# Nanobody variants against a PqqD family protein

Target, a PqqD family protein from Alphaproteobacteria: MRGYTMDRFDPATLIASDPEVVGCTLGDGSALLNLRTNIYYSLNEVGSFVWNAVGEPVPFAHLVERVCTQFGAPAEVVESDLTHLVRKLDAAGLVQCTLQ

Starting nanobody, numbered sequentially along the chain: EVQLVESGGGLVQPGGSLRLSCAASGRGFRINDHAWYRQAPGKGRELVAGIDYRGRTNYADSVKGRFTISRDNAKNTLYLQMNSLRPEDTAVYYCAAAEGVTFIRDPSGEGPWDYWGQGTLVTVSS

All structures and binding outcomes here were predicted by computer modelling, and none was measured.

## Trial 1: aspartate 33 to tyrosine, glycine 100 to leucine

These swaps lay in CDR1 and CDR3 of the starting design, which had no reliable placement on the target. The variant was less likely to bind, by the model. It could not be placed reliably either, so contacts offered no explanation.

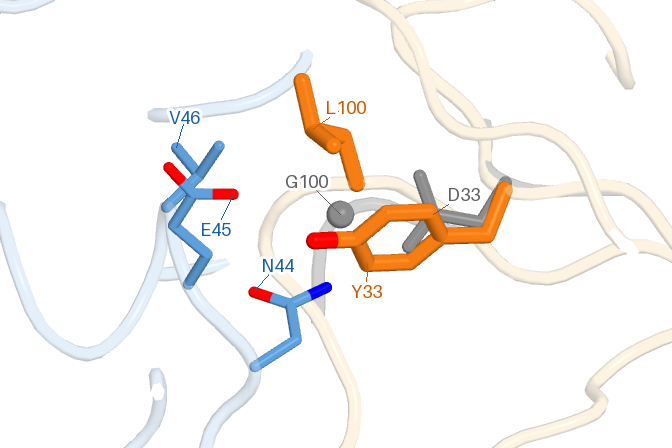
Binder glycine 100 to leucine and aspartate 33 to tyrosine, with the old binder overlaid on the new pose (old side chains gray, new orange, target Asn44, Glu45 and Val46 blue). Here and below, any dashes link polar atoms that lie close in one sampled model; the text counts only contacts that most of the models share.

## Trial 2: glycine 100 to proline, isoleucine 104 to leucine

Neither CDR3 residue had assignable contacts in the starting design. The variant was predicted to bind far more tightly and became the incumbent. Pro100 formed a backbone hydrogen bond with target Asn44 and rested against Leu85. Binder Leu104 paired backbones with target Tyr40 and lay along Tyr40, Tyr41 and Ser42. Proline may have stiffened the loop for pairing with this target strand, though neither swap was tested alone.

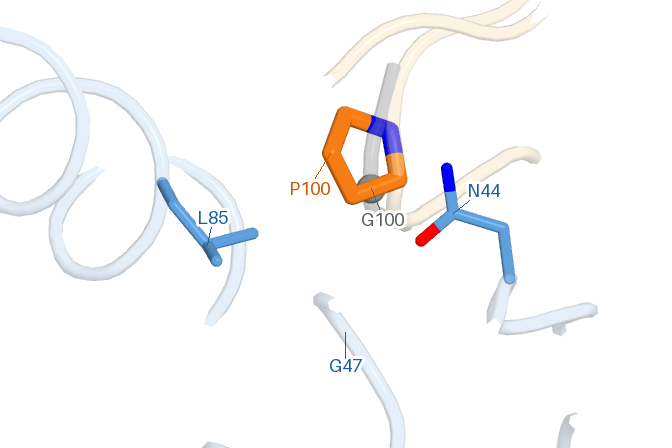
Binder glycine 100 to proline, with target Asn44, Gly47 and Leu85.

## Trial 3: arginine 27 to valine, glutamate 99 to tryptophan

In CDR1, Arg27 had leaned on target His84, while CDR3's Glu99 had hydrogen-bonded to it and formed a salt bridge with target Lys88. The pair was predicted to be damaging. Both replacements touched His84, and tryptophan also touched Lys88, but this packing probably failed to compensate for the lost polar bonds.

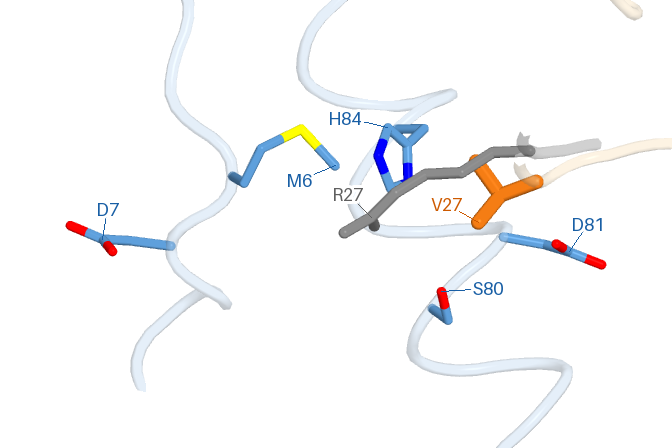
Binder arginine 27 to valine, near target Asp7, Ser80 and His84.

## Trial 4: arginine 56 to asparagine, leucine 104 to phenylalanine

CDR2's Arg56 had formed salt bridges with target Asp28 and Glu45, and binder Leu104 had lined the target strand. The swaps were predicted to be tolerated, without displacing the incumbent. Asn56 made no lasting contact, suggesting those bridges were dispensable, while Phe104 preserved leucine's backbone bond and packing.

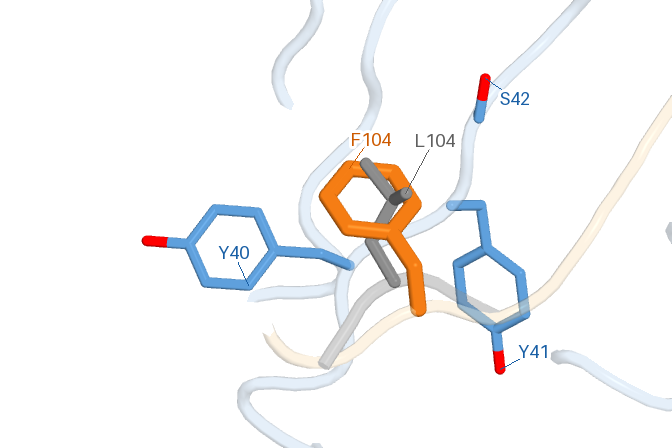
Binder leucine 104 to phenylalanine, beside target Tyr40, Tyr41 and Ser42.

## Trial 5: phenylalanine 103 to glutamate, leucine 104 to isoleucine, proline 112 to leucine

Within CDR3, Phe103 had touched target Ile39, Leu104 had followed the strand, and Pro112 had lacked a regular partner. The combination was predicted to be advantageous and was carried forward. Glu103 reached target Tyr41 as well as Ile39, whereas binder Ile104 kept the strand contacts and Leu112 stayed unengaged. Glutamate's extra packing may have helped, but its contribution was not isolated.

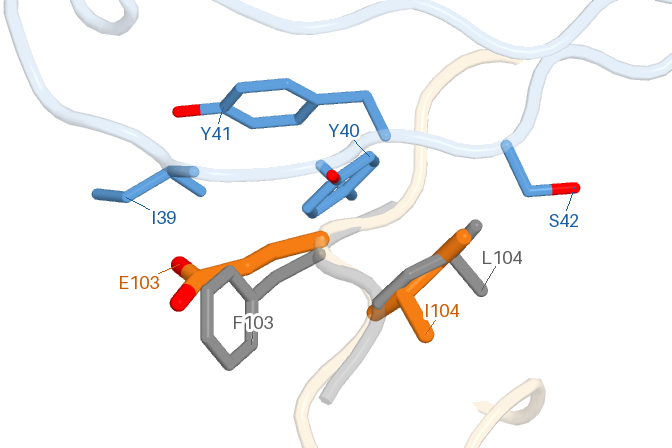
Binder leucine 104 to isoleucine and phenylalanine 103 to glutamate, along target Ile39 through Ser42.

## Trial 6: aspartate 114 to phenylalanine

CDR3's Asp114 had only grazed target Lys88. Predicted binding was essentially unchanged, and the incumbent stayed. Phe114 found no steady partner, consistent with a peripheral position, although backbone hydrogen bonds from binder Gly28 and Val101 to target Asp81 and Lys88 disappeared.

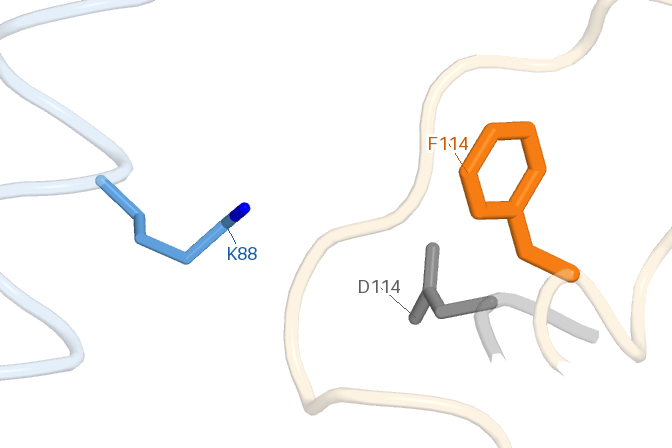
Binder aspartate 114 to phenylalanine, with target Lys88.

## Trial 7: isoleucine 31 to valine, glutamate 99 to aspartate, isoleucine 104 to phenylalanine

CDR1's Ile31 had made a backbone hydrogen bond to target Asn44 and touched Val46 and Asp81. Binder Glu99 had engaged target His84 and Lys88, and Ile104 the strand. By the model, the variant was about as likely to bind, and it was not adopted. Val31 lost Asp81, Asp99 lost His84, and Phe104 touched only Tyr40. The backbone bonds and the Lys88 salt bridge survived, which may have been enough.

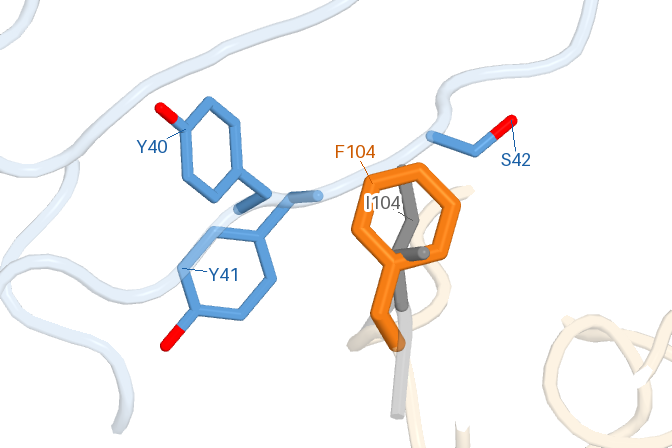
Binder isoleucine 104 to phenylalanine, beside target Tyr40, Tyr41 and Ser42.

## Trial 8: arginine 27 to isoleucine, arginine 56 to glycine

Binder Arg27 had hydrogen-bonded to target Ser80 and touched His84, while Arg56 had bridged to target Asp28 and Glu45. This variant was predicted to bind more weakly. Neither replacement held a contact, and binder Gly28 lost its bond to target Asp81. Since Arg56 had been replaceable in trial 4, position 27 seemed the likelier cause, though glycine could also have loosened CDR2.

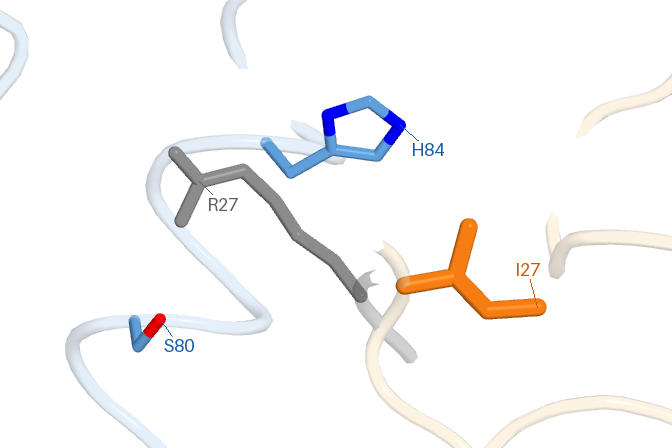
Binder arginine 27 to isoleucine, with target Ser80 and His84.

## Trial 9: isoleucine 31 to valine, glutamate 99 to methionine, threonine 102 to methionine

Binder Ile31 had contacted target Asn44, Val46 and Asp81, and Glu99 had engaged target His84 and Lys88. CDR3's Thr102 had paired backbones with target Ser42. Together the swaps were predicted to be severely damaging, and no dependable complex emerged. Val31 had been tolerated earlier, so suspicion fell on the methionines: one removed a charge facing Lys88, and the other replaced a strand-favoring, beta-branched residue.

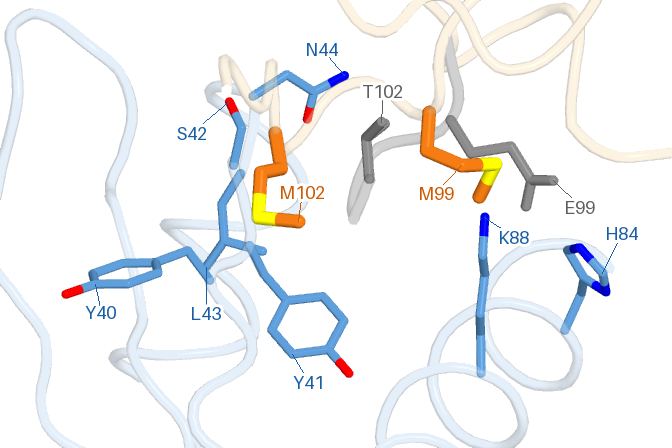
Binder threonine 102 to methionine and glutamate 99 to methionine, overlaid on the earlier design's pose near target Ser42, His84 and Lys88.

## Trial 10: arginine 54 to glycine

CDR2's Arg54 had formed a salt bridge with target Glu45. Its removal was predicted to be tolerated, leaving the incumbent in place. Gly54 scarcely reached Glu45, and binder Tyr53 also let go of it, suggesting that these contacts brought little net benefit.

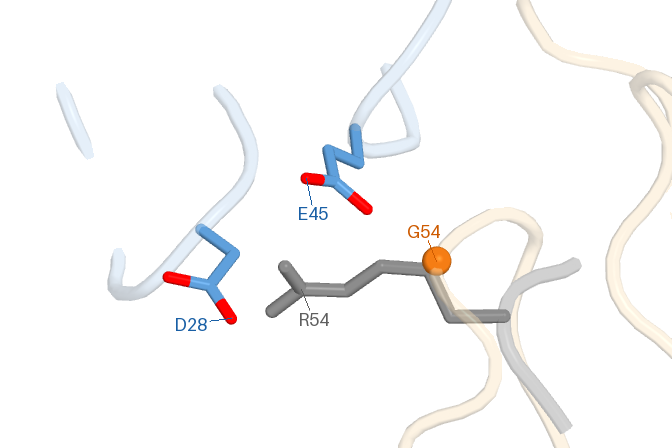
Binder arginine 54 to glycine, with target Asp28 and Glu45.

## Trial 11: glycine 28 to serine

CDR1's Gly28 had made a backbone hydrogen bond to target Asp81. The swap was predicted to be neutral and was not kept. Serine also hydrogen-bonded to Asp81, apparently an even exchange.

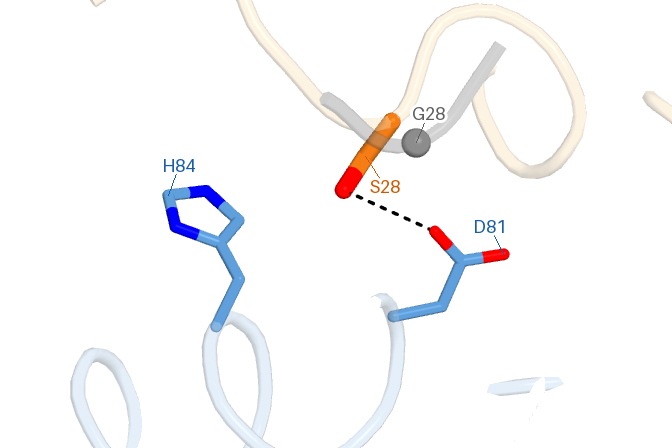
Binder glycine 28 to serine, near target Asp81 and His84.

## Trial 12: isoleucine 31 to histidine, tyrosine 53 to lysine

Binder Ile31 had contacted target Asn44, Val46 and Asp81. CDR2's Tyr53 had hydrogen-bonded to target Glu45 and covered Val46 and Phe71. By the model, the variant was far less likely to bind. His31 kept isoleucine's partners, but binder Lys53 and Arg56 both lost their links to Glu45. Polar groups beside the target's hydrophobic Val46 may have been costly to strip of water, although the swaps could not be separated.

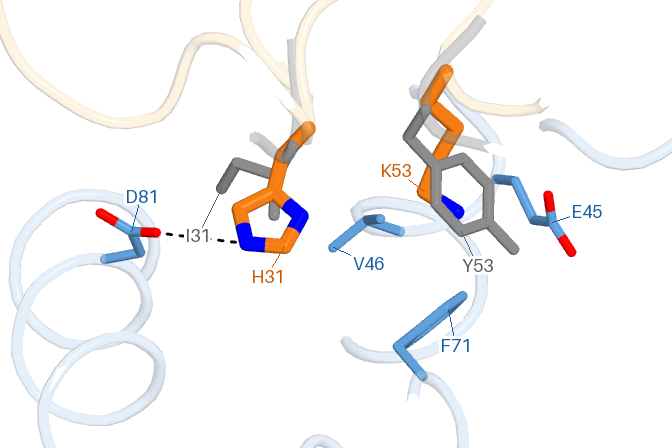
Binder tyrosine 53 to lysine and isoleucine 31 to histidine, with target Glu45, Val46, Phe71 and Asp81.

## Trial 13: proline 100 to tyrosine, valine 101 to glutamine

In CDR3, Pro100 had met target Asn44 and Leu85, while Val101 had nestled among target Tyr41, Leu43, Leu85, Lys88 and Leu89. The variant was predicted to bind far more weakly. Its placement was uncertain, but tyrosine was plausibly too bulky, and glutamine too polar for a largely hydrophobic pocket.

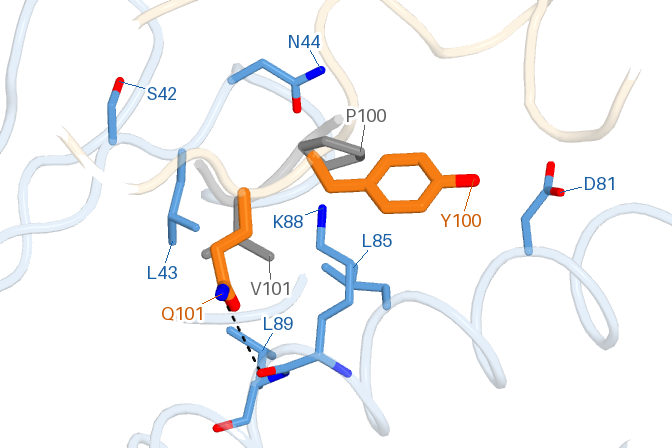
Binder valine 101 to glutamine and proline 100 to tyrosine, with target Leu43, Asn44, Leu85, Lys88 and Leu89.

## Trial 14: tyrosine 53 to valine

Binder Tyr53 had spanned target Glu45, Val46 and Phe71. This lone swap was predicted to be strongly advantageous and gave the new incumbent. Val53 touched only Val46, while binder Arg54 gained contact with Phe71. The compact hydrophobic side chain probably let CDR2 settle better, outweighing the lost hydrogen bond to Glu45.

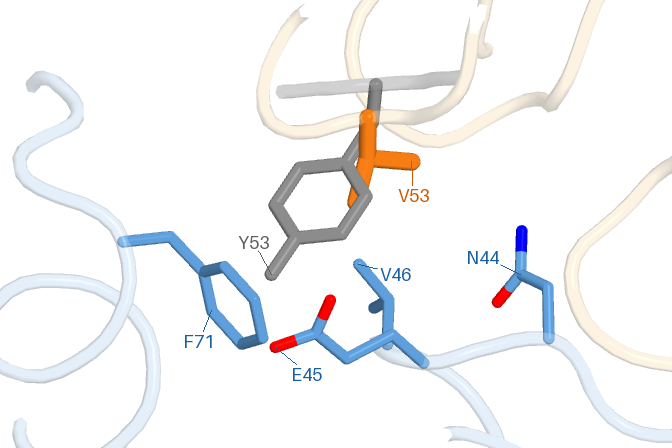
Binder tyrosine 53 to valine, with target Asn44, Glu45, Val46 and Phe71.

## Trial 15: arginine 27 to histidine, glutamate 99 to glutamine

In this incumbent, Arg27 had contacted target Ser80 and His84 and formed a salt bridge with Asp7. Binder Glu99 had bonded to target His84 and Lys88. The swaps were predicted to be tolerated but were not retained. His27 still rested on His84, and Gln99 hydrogen-bonded to Lys88, so polar side chains seemed sufficient without full charges.

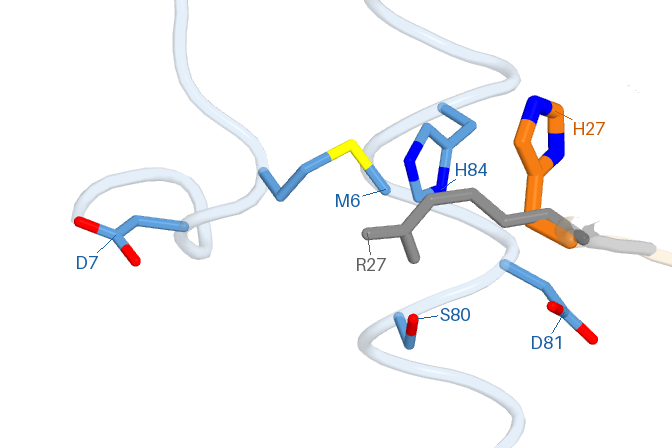
Binder arginine 27 to histidine, near target Asp7, Ser80 and His84.

## Trial 16: proline 100 to alanine, aspartate 114 to tyrosine

Binder Pro100 had sat against target Asn44, Val46 and Leu85, and Asp114 had brushed target Lys88. Modelled binding hardly changed, and the incumbent remained. Ala100 kept only the backbone bond to Asn44, and Tyr114 had no consistent partner. Binder Arg30 gained packing with target Val77 and a salt bridge with Asp81, perhaps offsetting contacts lost elsewhere. Proline's ring therefore appeared replaceable by a small side chain.

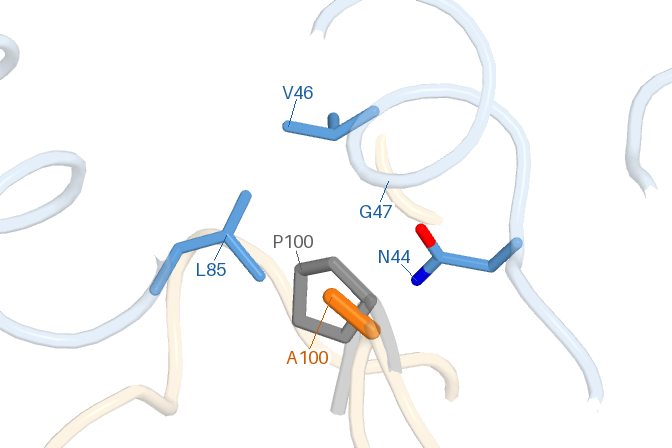
Binder proline 100 to alanine, with target Asn44, Val46, Gly47 and Leu85.

## Trial 17: arginine 27 to glycine, aspartate 33 to isoleucine

In CDR1, Arg27 had reached target Asp7, Ser80 and His84, and Asp33 had touched target Asn44. The pair was predicted to be damaging. Ile33 still met Asn44, but Gly27 merely skimmed target Asp81, making arginine's lost contacts the likelier explanation.

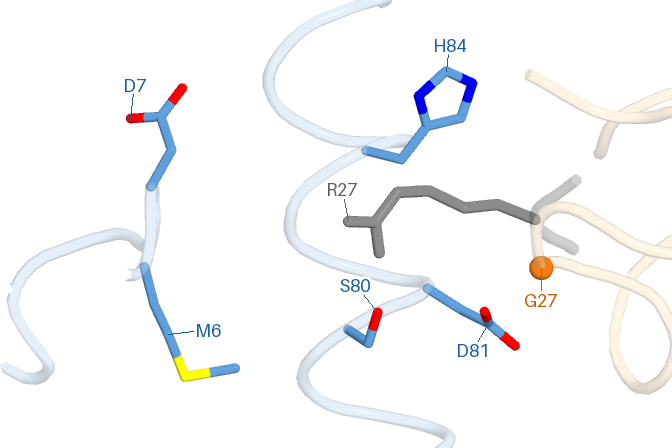
Binder arginine 27 to glycine, near target Asp7, Ser80, Asp81 and His84.

## The final design and what the target wants

The best design by prediction came from trial 14: EVQLVESGGGLVQPGGSLRLSCAASGRGFRINDHAWYRQAPGKGRELVAGIDVRGRTNYADSVKGRFTISRDNAKNTLYLQMNSLRPEDTAVYYCAAAEPVTEIRDPSGEGLWDYWGQGTLVTVSS

It differed from the start at Val53, Pro100, Glu103 and Leu112 and was far more likely to bind, by the model, with a well-defined interface.

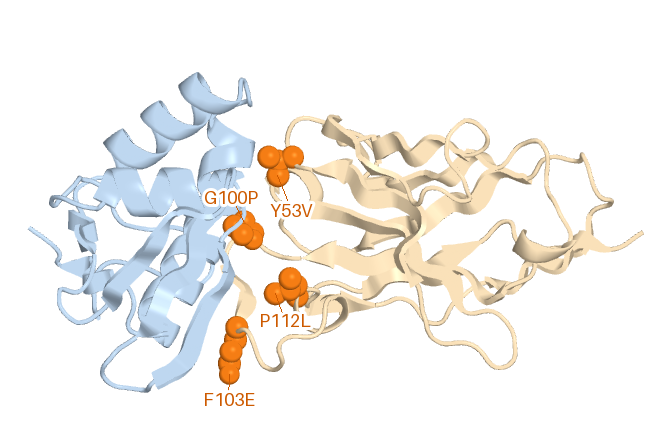
The final complex, with the target pale blue, the binder pale orange and side chains differing from the start as orange spheres.

The predictions favored a CDR3 whose backbone at positions 100, 102 and 104 paired with target Asn44, Ser42 and Tyr40, with binder Val101 filling the hydrophobic pocket between strand and helix. They accepted proline or alanine at 100, threonine at 102, glutamate at 103, and isoleucine, leucine or phenylalanine at 104.

Around that core, they favored compact hydrophobic residues at binder positions 31 and 53 against target Val46, with Val53 the clearest individual gain. Position 99 suited an acid or amide facing target Lys88, and position 27 suited arginine or histidine against target His84. Binder positions 28, 54, 56 and 114 allowed some change.

The predictions disfavored bulky residues at 100, glutamine at 101, methionine at 102, histidine at 31 with lysine at 53, and nonpolar replacements at 27 or 99. Each of these cautions rested on combined swaps.